A lone tryptophan sits among leucines and methionines on the helical surface of our target, the nucleotide exchange factor GrpE from the Parcubacteria group. Charged residues flank this greasy strip, and an 80-residue minibinder lays two helices along it. Every structure and binding outcome here is computed, and nothing has been measured.

Target: MSEQFKGEKGPASENLEDQKHRELQEAMDEEDRIMREIDNVLASTQDKAEAEKIVLEKLAPLMDEAMKKSSEALRVWLDTMREASERERKELNDMEKDLGKE

Starting binder: DSDRRERYLREIKEILEEAIHYRDFFIVILLDIKDDDDDKRKELIKRIKEPKNALKQALREVKELMKRLDRDDDDDDDDD

Modelled complex:
């Protein structure tokens, strides 16, 4: 427990990228879990009409909600990655200007 | 730094491809259900198609970001 930190300073931007990446992975894992449950219900329920009703009324709304969460997490993650890439590119351009290239 | 971002992009590209596959599979499951009168079924298919389209757009954006971070001039990425 004495190794809580590695002596980092200002972890906000690094924390954000890791956080959004983890949130996206968790949302996709939840989708996978719900899809597996749908598959299990369809495969294991003897009455097909009952299985289809369970999927439509219970599991599909859960899948819809999980898909909304994953779509939001993806959009946020993409924005974070794009902003980081653009900031790095701008820093490189500023360094080239400083070197006086023509 | 750019290596780390490229790794993240490649990981998310694989996740997106898998997520699109699951949505295609789920649409097939819903279409196989023989309940044409159910407004919930139709609404769910519509709700799945919208996120699927968003995922495809996101995959395209990821490929564009990978292109910008790569030194290689790949004009067409056929990768599954």
């Amino acid at each position: 427990m004495s190794e809580q930190f590695k002596g980092e300073k200002g972890p906000a931007s690094e924390n954000l990228e890791d956080q959004k990446h983890r949130e996206l992975q968790e949302a996709m894992d939840e989708e996978d879990r719900i899809m597996r449950e749908i598959d299990n219900v369809l495969a294991s329920t003897q009455d097909k009409a009952e299985a289809e009703k369970i999927v439509l009324e219970k599991l599909a709304p859960l899948m819809d909600e999980a898909m909304k969460k994953s779509s939001e997490a993806l959009r946020v993650w993409l924005d974070t990655m794009r902003e980081a890439s653009e900031r790095e590119r701008k820093e490189l351009n500023d360094m080239e200007k400083d070197l006086g290239k023509e | 730094d750019s290596d780390r971002r490229e790794r993240y992009l490649r990981e998310i590209k694989e996740i997106l491809e898998e997520a699109i596959h699951y949505r295609d599979f789920f649409i097939v499951i819903l279409l196989d259900i023989k309940d044409d009168d159910d407004d919930k079924r139709k609404e769910l298919i519509k709700r799945i198609k919208e996120p699927k389209n968003a995922l495809k757009q996101a995959l395209r954006e990821v490929k564009e970001l990978m292109k910008r971070l790569d030194r290689d001039d790949d004009d067409d990425d056929d990768d599954d």

Round 1 builds Y8→W + F26→Y + I29→Q from the starting design, and the variant is predicted to be the weaker binder. Originally, Y8 hydrogen-bonds to the target's D18, while F26 and I29 cover a hydrophobic patch that includes the target's M35, I38, L42 and M63. The variant has no reliable pose, so its contacts are unknown. Polar groups may be unwelcome on that patch, but the three mutations can't be separated.

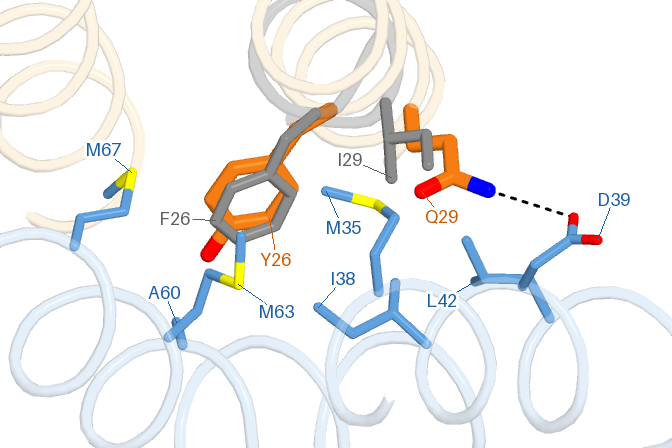
F26→Y and I29→Q near the target's M35, I38, L42 and M63, with old side chains in gray, new ones in orange and target residues in blue. Throughout, dashed lines are the polar contacts of just the one model drawn; the text follows the consensus of the predictions, so the two can differ.

In round 2, R23→I makes the modelled bond with the target stronger. This first-helix arginine forms a salt bridge with the target's E31 and leans on its M67. Isoleucine gives up the bridge and keeps the methionine, suggesting that a compact hydrophobic neighbor for M67 is worth more than the charge pair. The mutation is carried forward.

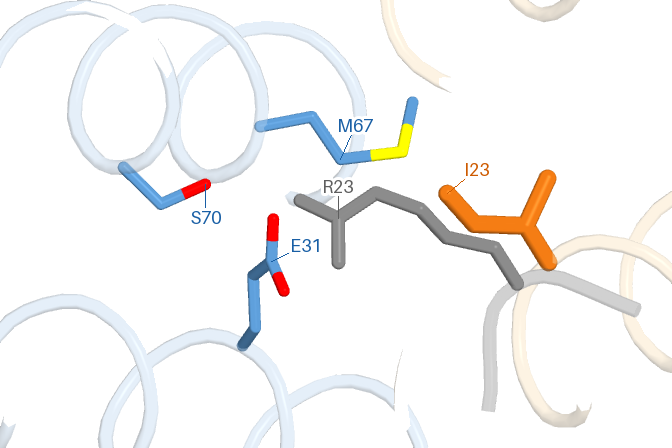
R23→I beside the target's E31, M67 and S70.

With I15→T + F26→L + R68→E in round 3, the binder is expected to grip better still. T15 keeps isoleucine's contact with the target's M28, and position 68 has no steady partner before or after. L26 holds on to the target's A60 and M63 but releases M35 and I38. The binder's Y22 picks those up, hydrogen-bonding to the M35 backbone and resting against I38. The smaller leucine may make room for this, though no mutation is tested alone. All three stay.

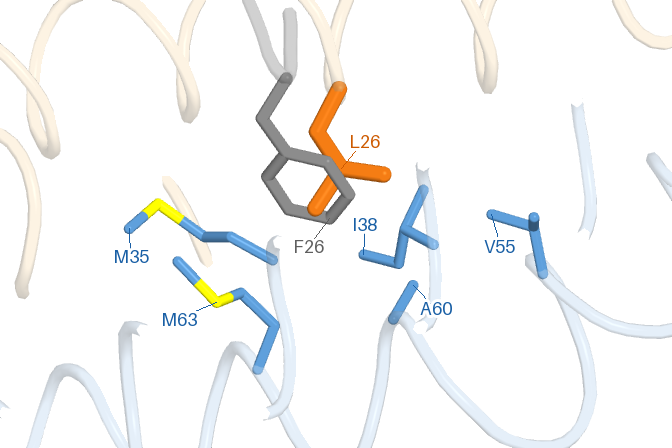
F26→L among the target's M35, I38, V55, A60 and M63.

Round 4's binder, bearing D76→Q, is predicted to stick about as well as the best design so far. Neither side chain makes steady contact from this spot late in the second helix, which probably explains why removing the charge matters so little. We keep D76.

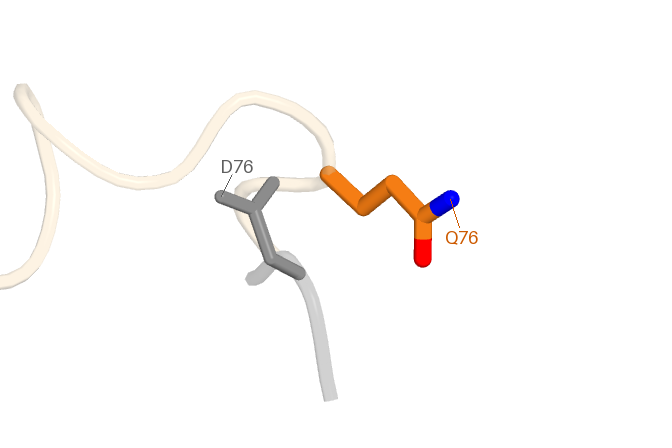
D76→Q, with no target residue close enough to draw.

In round 5, I33→F makes a far poorer binder in the prediction. From the loop between the helices, I33 touches the target's E52 and L56. Phenylalanine retains only E52, and the binder's Y22 also loses its hold on the target's M35 and I38. The larger ring seems to disturb how this end of the binder sits, so isoleucine stays.

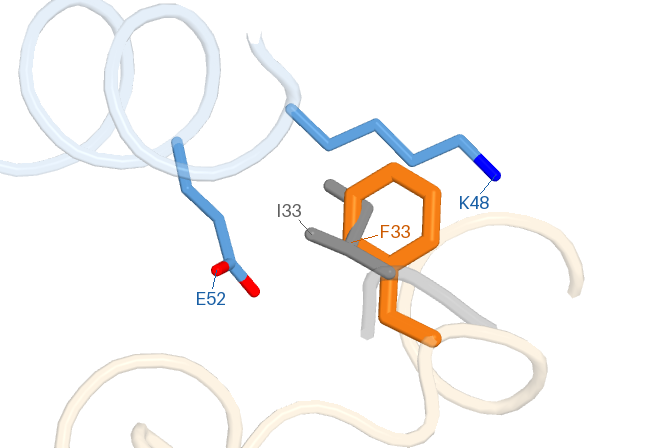
I33→F near the target's K48 and E52, with the old binder laid onto the new pose.

Round 6 builds L16→M + I33→Y + R47→T, and the computed result is a weaker binder, so it is set aside. M16 keeps the target's L74 and adds M28, while Y33 keeps E52 and L56 and adds K53. In the second helix, T47 hardly reaches the target, giving up arginine's salt bridge with D64 along with a like-charge approach to K68. The lost bridge could be the cost, as could another aromatic ring at position 33.

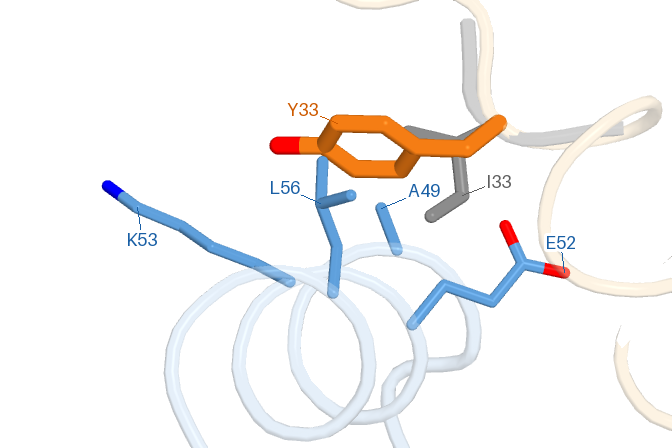
I33→Y beside the target's A49, E52, K53 and L56.

With R4→K + I12→T + I48→T in round 7, the modelled bond is far weaker, and the variant is dropped. K4 preserves the salt bridge to the target's D18, and position 48 shifts from the target's D64 to M67. In the first helix, I12 lies against the target's L24 and W77, but threonine reaches only the tryptophan. A smaller, polar side chain in this greasy spot is a plausible culprit, although Y22 again loses contacts as well.

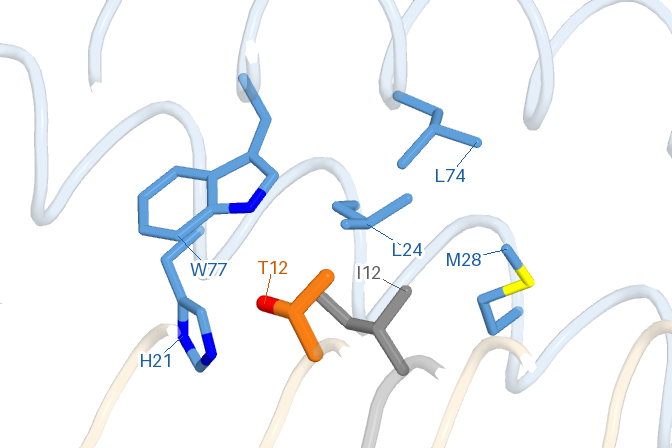
I12→T among the target's H21, L24, M28, L74 and W77.

Round 8 brings L16→R + A58→K + E61→L, and this binder is expected to grip far worse. L16 and A58 meet the target's L74 from opposite helices of the binder, while E61 forms salt bridges with the target's R75 and R82. No dependable pose emerges for the variant. Crowding a leucine with two long, positive side chains while removing those bridges would be a reasonable explanation. None of the mutations is kept.

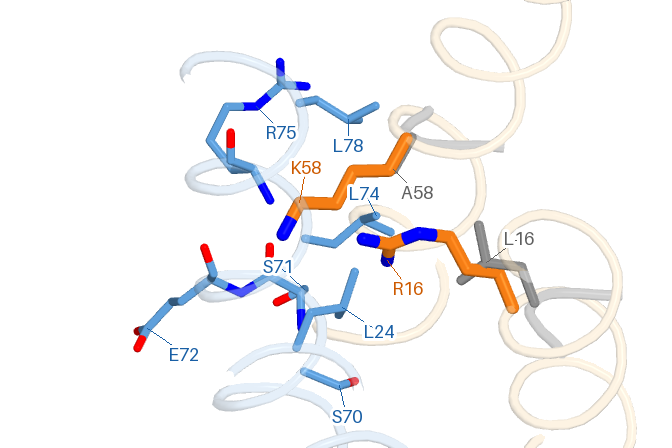
L16→R and A58→K near the target's L24, S71, L74, R75 and L78, with the variant laid onto the earlier design's pose.

In round 9, the binder bearing I48→T + P51→W + D72→L is predicted to stick better than the best design so far. All three lie in the second helix. W51 keeps proline's contacts with the target's M67 and K68, reaches S71 and hydrogen-bonds to D64, which position 48 stops touching. Replacing proline may also steady the helix. Where D72 had no partner, L72 rests against the target's E88 and R89, presumably on their carbon stems.

The credit can't be divided, but all three are carried forward. Since I48→T also appeared in round 7, it seems unlikely to explain that drop alone.

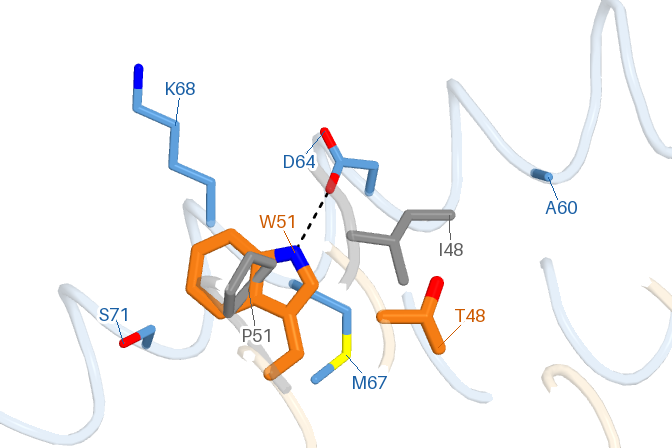
P51→W and I48→T facing the target's A60, D64, M67, K68 and S71.

Round 10's D37→E + R41→V + E68→N makes a poorer binder by prediction and is discarded. The longer E37 brings a negative charge from the loop close to the target's E57. V41 still touches the target's L56, as arginine did, but N68 loses a salt bridge that E68 has by now formed with the target's R89. Added repulsion and lost attraction could both contribute.

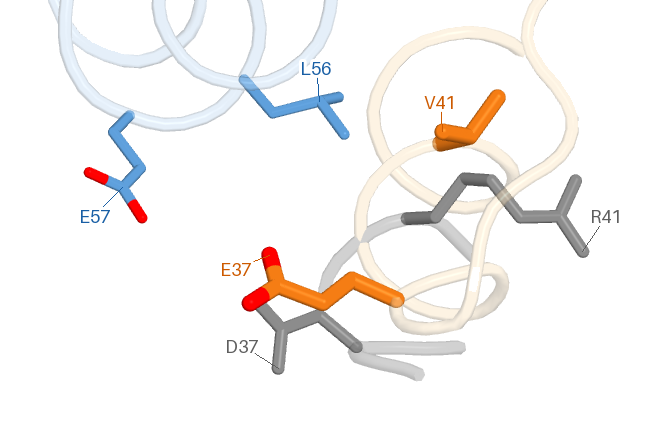
R41→V and D37→E near the target's L56 and E57.

Round 11 builds L44→Y, which is modelled as neither stronger nor weaker. In the second helix, L44 sits against the target's A60 and P61, and tyrosine keeps both while extending to D64. There is apparently room for a ring but little reward for it, so leucine stays.

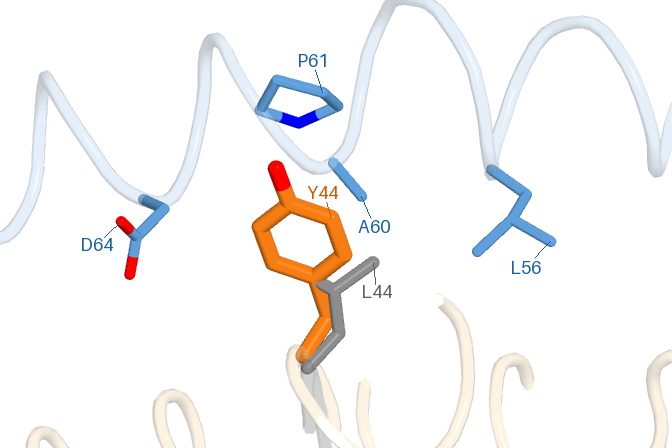
L44→Y beside the target's L56, A60, P61 and D64.

In round 12, E11→D + L26→I + L72→F weakens the predicted bond. E11 hydrogen-bonds to the target's H21 and Q25, whereas the shorter aspartate reaches only Q25. I26 trades the target's M63 for M35 and I38, and F72 loses leucine's contacts with the target's E88 and R89. Each swap is chemically mild, but each gives up a partner, suggesting that length and shape matter here. None is kept.

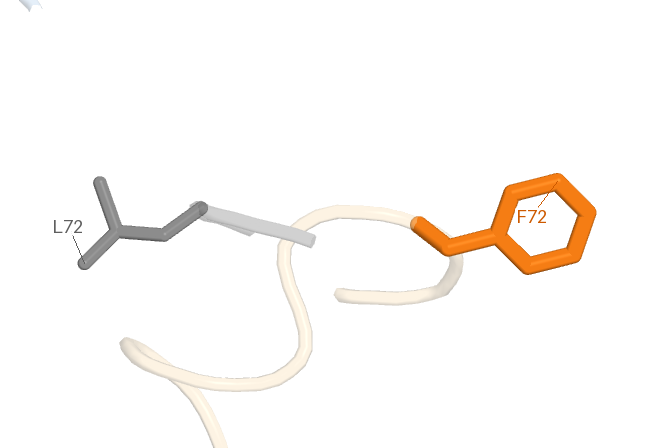
L72→F, with the old binder laid onto the new pose and no target residue close enough to draw.

With Y8→N + L44→Q + M66→I in round 13, the computed grip is about the same. N8 loses the hydrogen bond to the target's D18 but stays against H21 and gains W77. Q44 trades the target's P61 for L56 and hydrogen-bonds to D64, while position 66 has no steady contact either way. The binder's E11 also loses its hydrogen bonds. Gains and losses may cancel, and the best design so far stands.

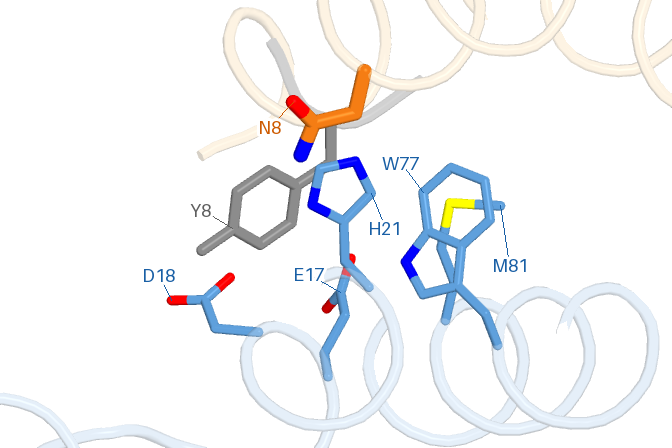
Y8→N among the target's E17, D18, H21, W77 and M81.

Round 14's binder, bearing D76→I, is expected to stick about as well as the best design so far. Unlike aspartate, isoleucine reaches the target's L92, but this contact at the edge of the site seems to add little. D76 remains.

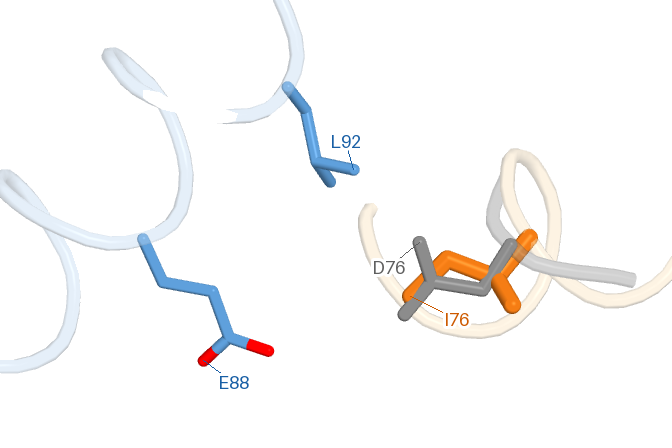
D76→I near the target's E88 and L92.

In round 15, K56→E gives an equivalent binder in the model. This second-helix position has no steady target contact with either charge, so the reversal probably goes unfelt at the interface. Lysine stays.

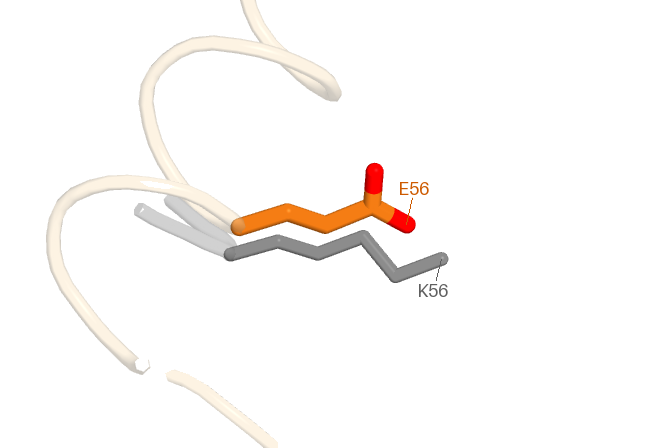
K56→E, with no target residue close enough to draw.

Round 16 builds R41→L, which is predicted to be the weaker binder and is not kept. Like valine in round 10, leucine still touches the target's L56, so that contact doesn't explain the outcome. Elsewhere, the binder's I33 slips off the target's L56, and its I23 off M67. Arginine's length, or its charge near an acidic stretch of the target, may help seat the binder.

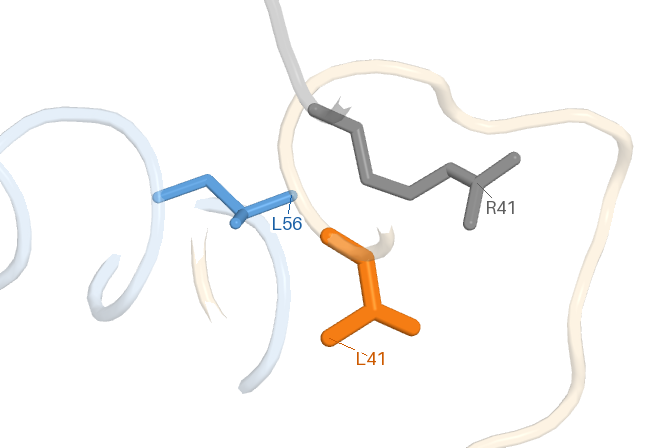
R41→L against the target's L56.

The best design overall comes from round 9 and carries I15→T + R23→I + F26→L + I48→T + P51→W + R68→E + D72→L. It is predicted to bind far better than the starting design, with a confidently modelled interface.

Final binder: DSDRRERYLREIKETLEEAIHYIDFLIVILLDIKDDDDDKRKELIKRTKEWKNALKQALREVKELMKELDRLDDDDDDDD

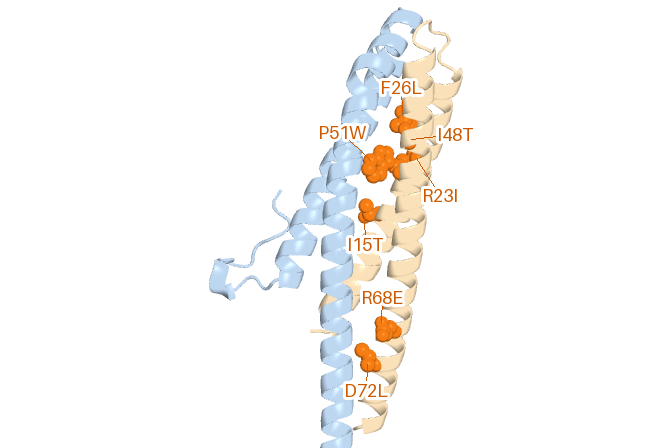
The final complex, with the target in pale blue, the binder in pale orange and side chains that differ from the start as orange spheres.

So what does this target want? The predictions favor compact hydrophobic side chains along its greasy strip: binder I12 against the target's L24 and W77, I23 against M67, L26 against M63, I29 against L42 and I33 against L56. The clearest evidence is for positions 23 and 33, which were tested alone. Tryptophan at binder position 51, spanning the target's D64 to S71, and leucine at 72 are favored as part of a group.

Around the strip, the predictions favor keeping arginine at binder position 41 and, more tentatively, the salt bridges from binder R47, E61 and E68 to the target's D64, R82 and R89. Binder positions 44, 56 and 76 look tolerant. They argue against aromatic rings at 33 and, from combined mutations only, against polar side chains at 12 and 29, positive charges crowding the target's L74, and negative charge reaching toward its E57.